# Substitutions in a nanobody against a YlxR domain-containing protein

The target is a YlxR domain-containing protein: MKREPQRTCIGCRRVRAKAELVRLVRRADGMVGIDRAGAAPGRGAYVCPAPECVEEALKRGRLARAFKGKAEASEEVIRLGR

The starting nanobody, numbered sequentially along its chain, is: ELQLVESGGGLVQAGGSLTVSCAASGFPLSFFSSGWSRQAPGKERELVAMISDDGITKYADTVEGRFTISRDNAKNTLYLQMNSLKPEDTAMYYCVARFGGVRRLRTGRGGYWGQGTQVTVSG

A model of the two together, with the target as the first chain:
Amino acid sequence: MKREPQRTCIGCRRVRAKAELVRLVRRADGMVGIDRAGAAPGRGAYVCPAPECVEEALKRGRLARAFKGKAEASEEVIRLGR
Amino acid sequence: ELQLVESGGGLVQAGGSLTVSCAASGFPLSFFSSGWSRQAPGKERELVAMISDDGITKYADTVEGRFTISRDNAKNTLYLQMNSLKPEDTAMYYCVARFGGVRRLRTGRGGYWGQGTQVTVSG
């Protein structure tokens, strides 16, 4: 039986429906951007659509841990936390 | 976090026009696909209008040509302009938002919903 997929917010660590979260993807150069369509290939990391969760996700080491490797937030991701 | 509040519903005569609004707060609505779903008493919810994060619009056959969805990113607000209203358009109108493409806005599945605004068309 299939259910709506769930993901963990890398900011607050709560499990939420995937449809409620912003999907982040890492490009080959290590830069992390927003996957607005939700269809980009590759590993995704997820964050609640809340500035405080985005701010937590941008703290040192969080993106690298989520993507299991070098990861740096792009300007558009940084702006989400403002 | 993202919150949605609808307004602008009311009573209108058949053939008339009405605009309903959905004020979003807590996060920019422009990152989501969003739309309007309606439900009349005893009927299933129907997704009538959708707008993607990049601005592509789609409409249900039952309202195409009469309804126009738009989004004002500066005001963080979604609109539905309803023209040539019919008694069959009477329903509770809900603002809905979901991350991803417009096809993922299916009625009854996750995402964010407002409380609804009632539109009543008298004939």

All structures and changes in binding are computational predictions, unconfirmed by measurement.

## The aromatic side chains of CDR1 and CDR3

The first variant is F31W/F99N/G100V. Binder F31 lies against target I34, R36 and L80, and binder G100 grazes target R36 to G38. Binder F99 contacts target L21, V22, R23, D35 and R36, with a backbone hydrogen bond to A19. After these substitutions, the binder shows a predicted loss in affinity, so the starting design stays. No reliable complex emerges, and the three effects cannot be separated.

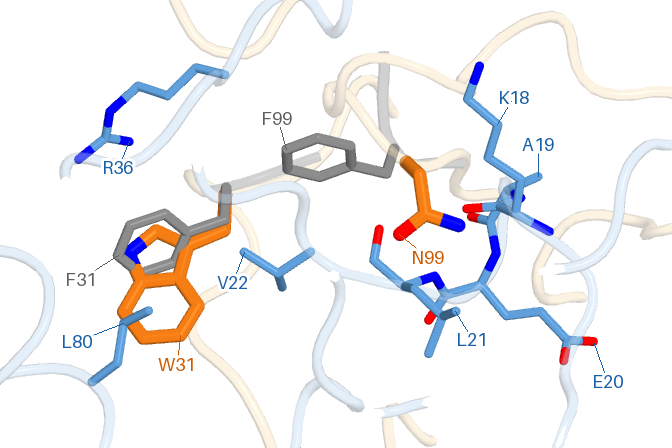
F99N and F31W on the earlier pose near target V22, R36 and L80, with old side chains gray, new ones orange and target residues blue. Only one of the repeated predictions is pictured each time, with dashes for its possible hydrogen bonds; the description keeps to bonds found in a majority of the models.

F31Y alone adds a hydroxyl to the ring that meets target I34, R36 and L80. The complex is predicted to be far more stable, and this becomes the best design so far. Y31 keeps the same partners, while binder L2 gains contact with target P49. Tyrosine may suit a site that is partly hydrophobic and partly polar.

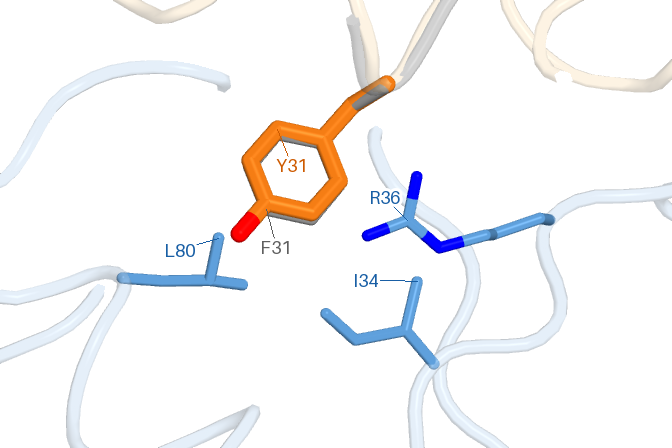
F31Y beside target I34, R36 and L80.

Y112P replaces a tyrosine that rests on target E20 and P49 and hydrogen bonds to R16 and the E20 backbone. Predicted binding is greatly diminished. The binder can no longer be placed with confidence, plausibly because proline supplies neither the aromatic ring nor the hydroxyl.

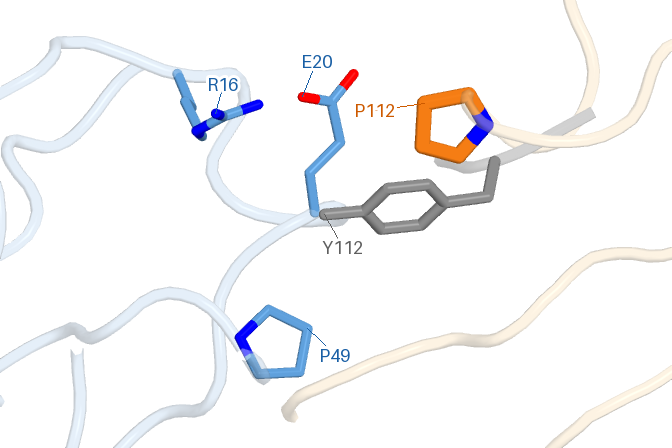
Y112P beside target R16, E20 and P49.

## CDR2 and the base of CDR3

D53S/R109Y/Y112M changes that same tyrosine along with binder D53, which contacts target R36, and binder R109, which brushes target M1 and E4. What follows is a severe impairment of modelled binding. S53 and Y109 make only glancing contacts, and M112 has no stable partner. Binder F32 replaces F27 against target V22, while binder E1 loses its salt bridge to target R16 and binder L2 its backbone hydrogen bond to target P49. Removing Y112 is a likely cause, though not isolated here.

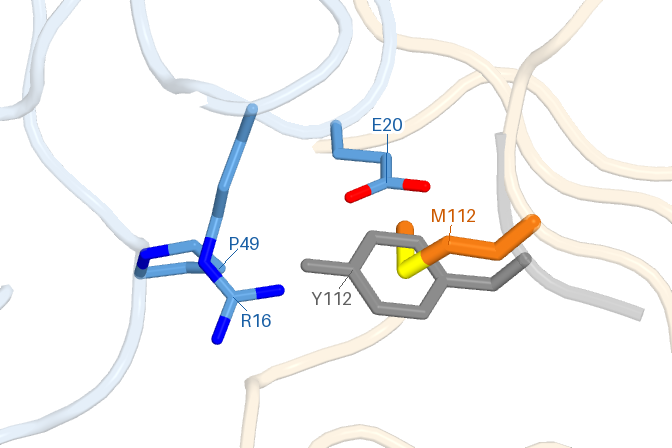
Y112M beside target R16, E20 and P49.

D53S on its own removes the aspartate next to target R36. With it, the binder is predicted to grip better, and the substitution is carried forward with F31Y. S53 scarcely reaches R36, and binder F32 gains contact with target V22. These contacts do not clearly explain the benefit.

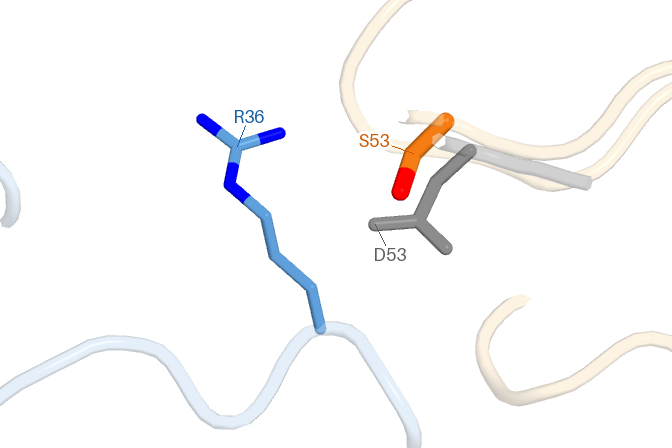
D53S beside target R36.

G111P replaces a glycine that only skims target A19 and E20. Predicted affinity goes down sharply, and no dependable pose is found. The base of CDR3 may need a backbone conformation that proline cannot adopt.

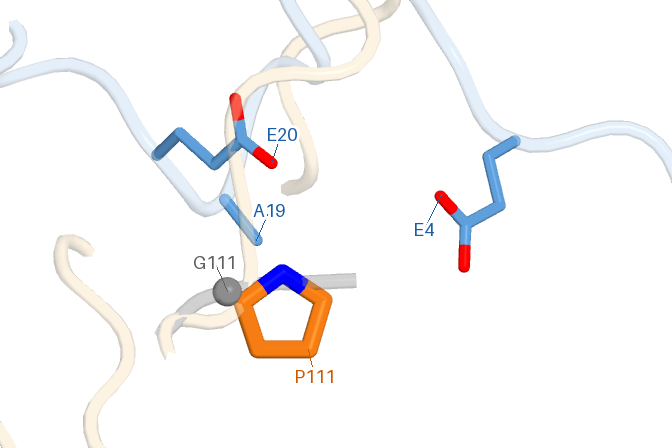
G111P on the earlier pose, near target E4, A19 and E20.

F99W/R109N/Y112E alters three CDR3 residues. F99 now touches target I34 as well as its original partners, R109 sits near the like charge of target K2, and Y112 bonds to target R16 and E20. The binder shows a large loss in predicted affinity against the best design so far. Without a trustworthy pose, crowding by tryptophan and repulsion between binder E112 and target E20 remain only possibilities.

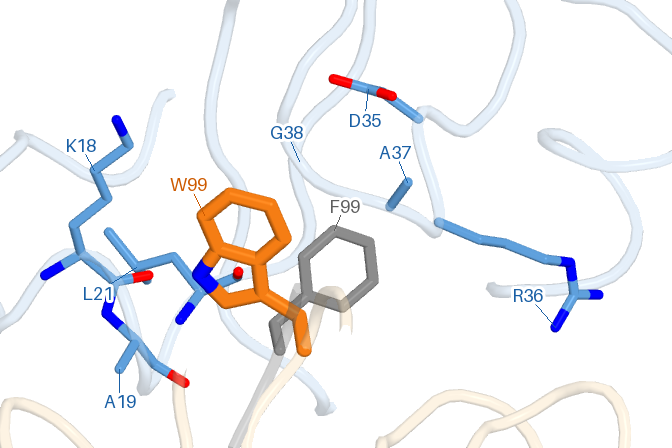
F99W on the earlier pose, near target A19, L21, D35 and R36.

S53K puts lysine where serine lightly touches target R36. The complex is expected to be much less stable. Its geometry is uncertain, but a long, positive side chain would plausibly repel that arginine.

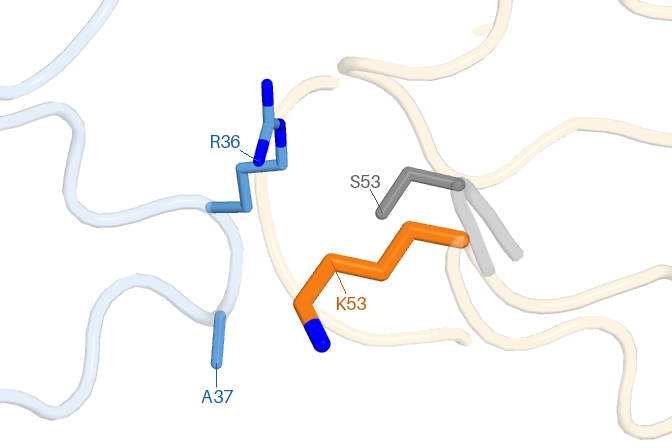
S53K beside target R36 and A37.

## The body of CDR3

R109Y removes the binder's positive charge near target K2. Predicted binding is preserved, and the substitution is not retained. Y109 only grazes target K2 and E4, suggesting that this peripheral position contributes little.

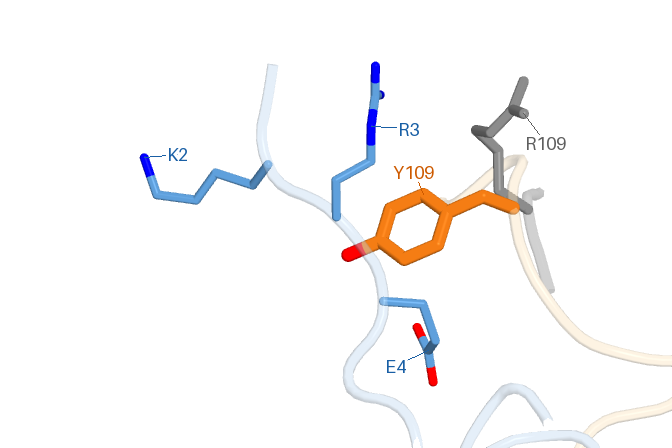
R109Y beside target K2, R3 and E4.

R98K exchanges the arginine lying against target A19 for another basic residue. There is essentially no net effect on computed binding, and R98 stays. Lysine keeps the contact, so either long side chain appears adequate.

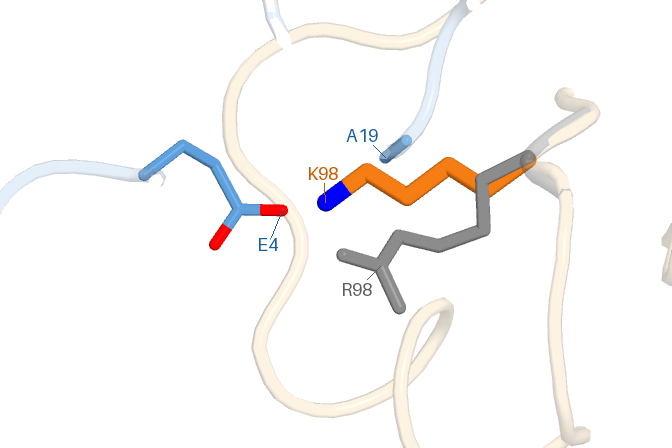
R98K beside target E4 and A19.

F99E replaces the ring set between target segments L21 to R23 and I34 to R36. With it, the binder is predicted to grip far worse, and no convincing complex results. A carboxylate probably pays heavily for burial here, especially near target D35.

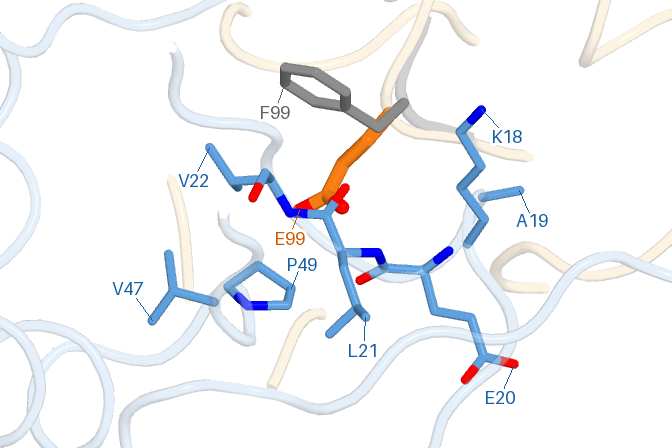
F99E on the earlier pose, near target A19, E20, L21 and V22.

The next variant is G101R/T107R/R109Q. Binder G101 shares a backbone hydrogen bond with target A37, binder T107 has no lasting contact, and binder R109 lies near target K2. Predicted affinity goes up, and all three substitutions join the best design so far. R101 keeps the bond and also rests against A37, R107 remains free, and Q109 brushes target E4. The added packing may help, as removing the charge at 109 made little difference earlier, but no substitution is isolated.

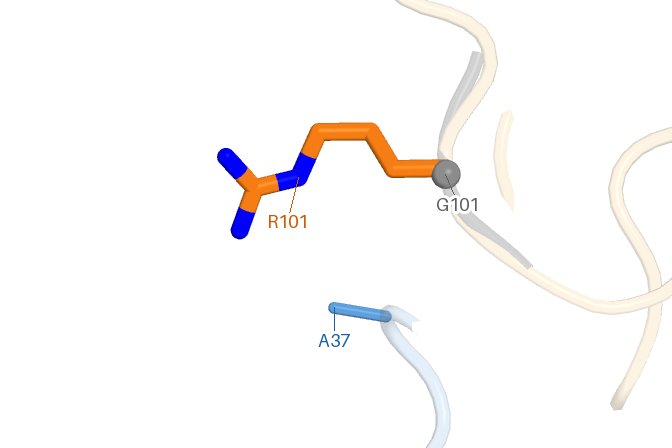
G101R beside target A37.

## The surfaces around target P49 and R36

F27M/G100E/Q109K changes a CDR1 ring that covers target V22, P49, A50 and L80, a glycine grazing target R36 to G38, and the glutamine near target E4. The binder then shows a steep loss in predicted affinity. No pose is reliable enough to say whether the lost ring, a less flexible loop or the new charges are responsible.

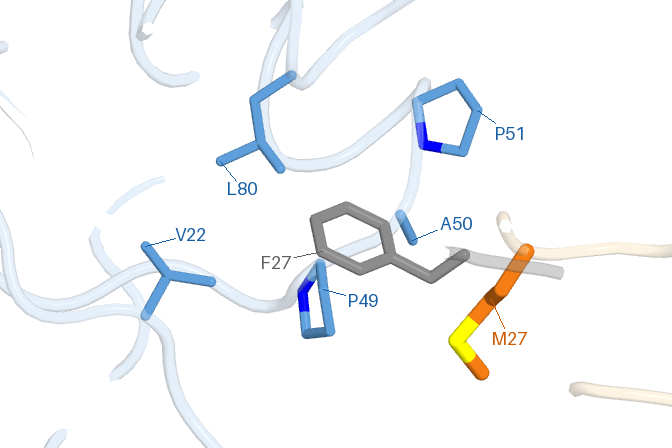
F27M beside target V22, P49, A50 and L80.

Y112F removes only the hydroxyl from the tyrosine that engages target R16, E20 and P49. The modelled complex is less stable. F112 still touches E20 but loses both hydrogen bonds and the P49 contact. Also gone are the salt bridge from binder E1 to target R16, the backbone bond from binder L2 to target P49, and the contact of binder F27 with target V22. The hydroxyl thus seems to help seat this whole side of the interface.

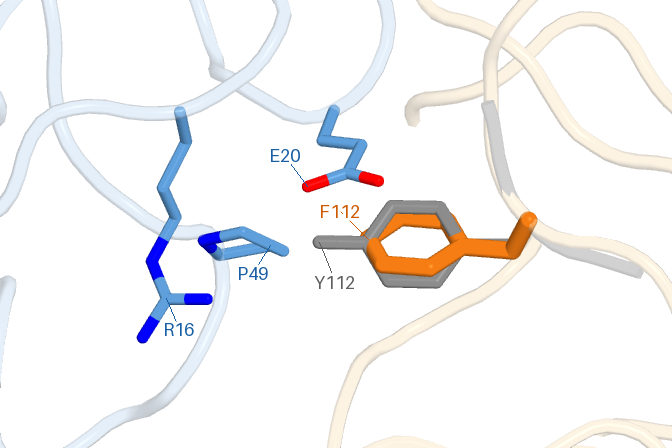
Y112F beside target R16, E20 and P49.

F99N, now made alone, puts a small amide in place of the ring spanning target L21 to R23 and I34 to R36. Predicted binding is strongly diminished. N99 keeps the backbone bond to target A19, leans on that residue and hydrogen bonds to the L21 backbone, but the broad packing disappears. Binder S53 gains contact with target R36, while binder F27 leaves target A50 and binder L2 and R101 lose their backbone bonds to the target. A new polar bond apparently cannot replace the ring's nonpolar surface.

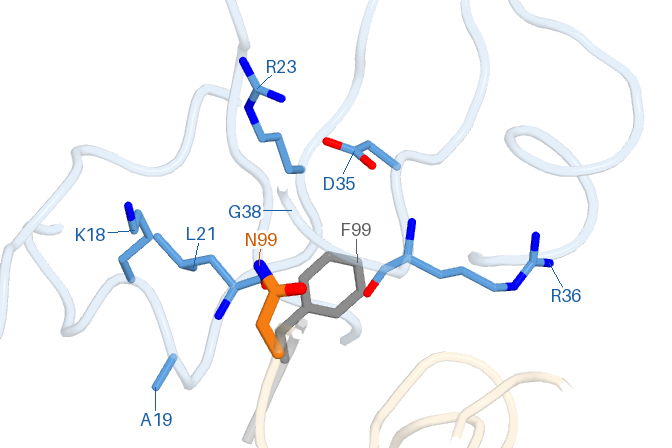
F99N beside target A19, L21, R23, D35 and R36.

F32L/Q109Y/G110Y changes a ring resting on target V22 and P49, and two residues that skim target E4. What follows is a marked impairment of computed binding. L32 and Y110 have no consistent partners, although Y109 lies against target E4, A17 and A19. Binder E1, S53 and F99 gain contacts with target P49, R36 and A19, respectively, but binder L2 and F27 part from target P49 and A50. The new contacts may fail to offset losing the F32 ring or the flexibility of G110.

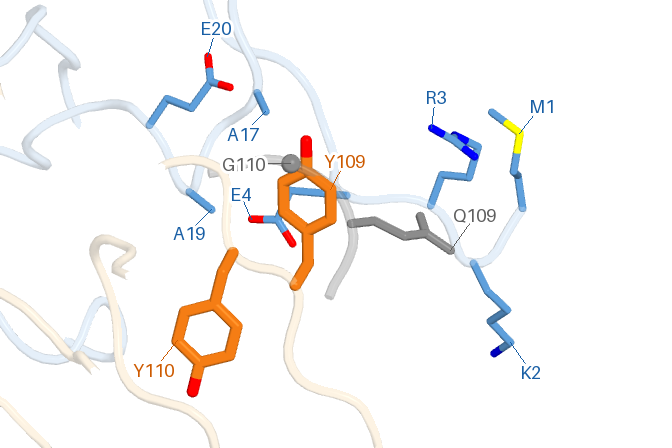
Q109Y and G110Y beside target E4, A17 and A19.

S53D restores the original aspartate where serine just reaches target R36. The binder is predicted to grip about the same, so serine stays. D53 again lies against R36, and the earlier advantage of serine seems to depend on the surrounding sequence.

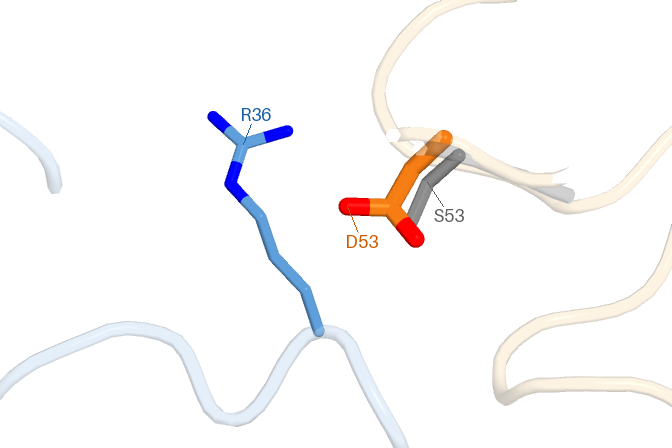
S53D beside target R36.

## The interface as a whole

The best design overall carries F31Y/D53S/G101R/T107R/R109Q and is predicted to bind far better than the start, through a confidently modelled interface: ELQLVESGGGLVQAGGSLTVSCAASGFPLSYFSSGWSRQAPGKERELVAMISSDGITKYADTVEGRFTISRDNAKNTLYLQMNSLKPEDTAMYYCVARFGRVRRLRRGQGGYWGQGTQVTVSG

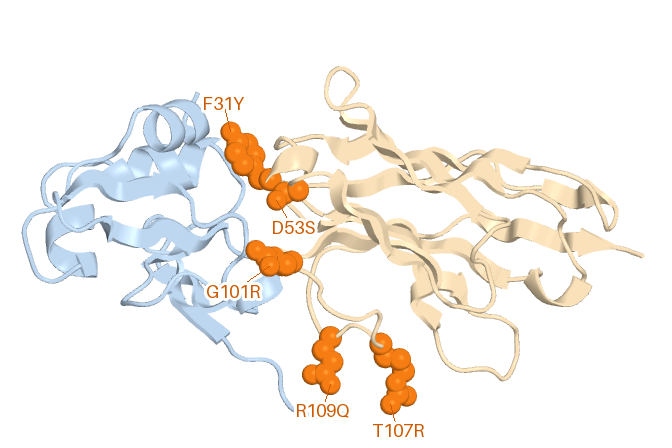
The final complex, with the target pale blue, the binder pale orange and side chains that differ from the start as orange spheres.

The predictions favor a binder built around aromatic side chains. In CDR3, they favor phenylalanine at 99 between the two target segments, and tyrosine at 112 for its hydrogen bonds to target R16 and E20. In CDR1, they favor tyrosine at 31 against target I34, R36 and L80. Binder F27 and F32 also seem worth keeping over target V22 and P49, although each is changed only in combination. Binder E1 and L2 add a salt bridge and a backbone bond, and R101 engages target A37.

Binder position 98 accepts arginine or lysine, 109 tolerates varied side chains, and 53 suits a small residue, serine or aspartate. The predictions disfavor lysine at 53, proline at 111 or 112, a small polar or acidic residue at 99, and loss of the Y112 hydroxyl.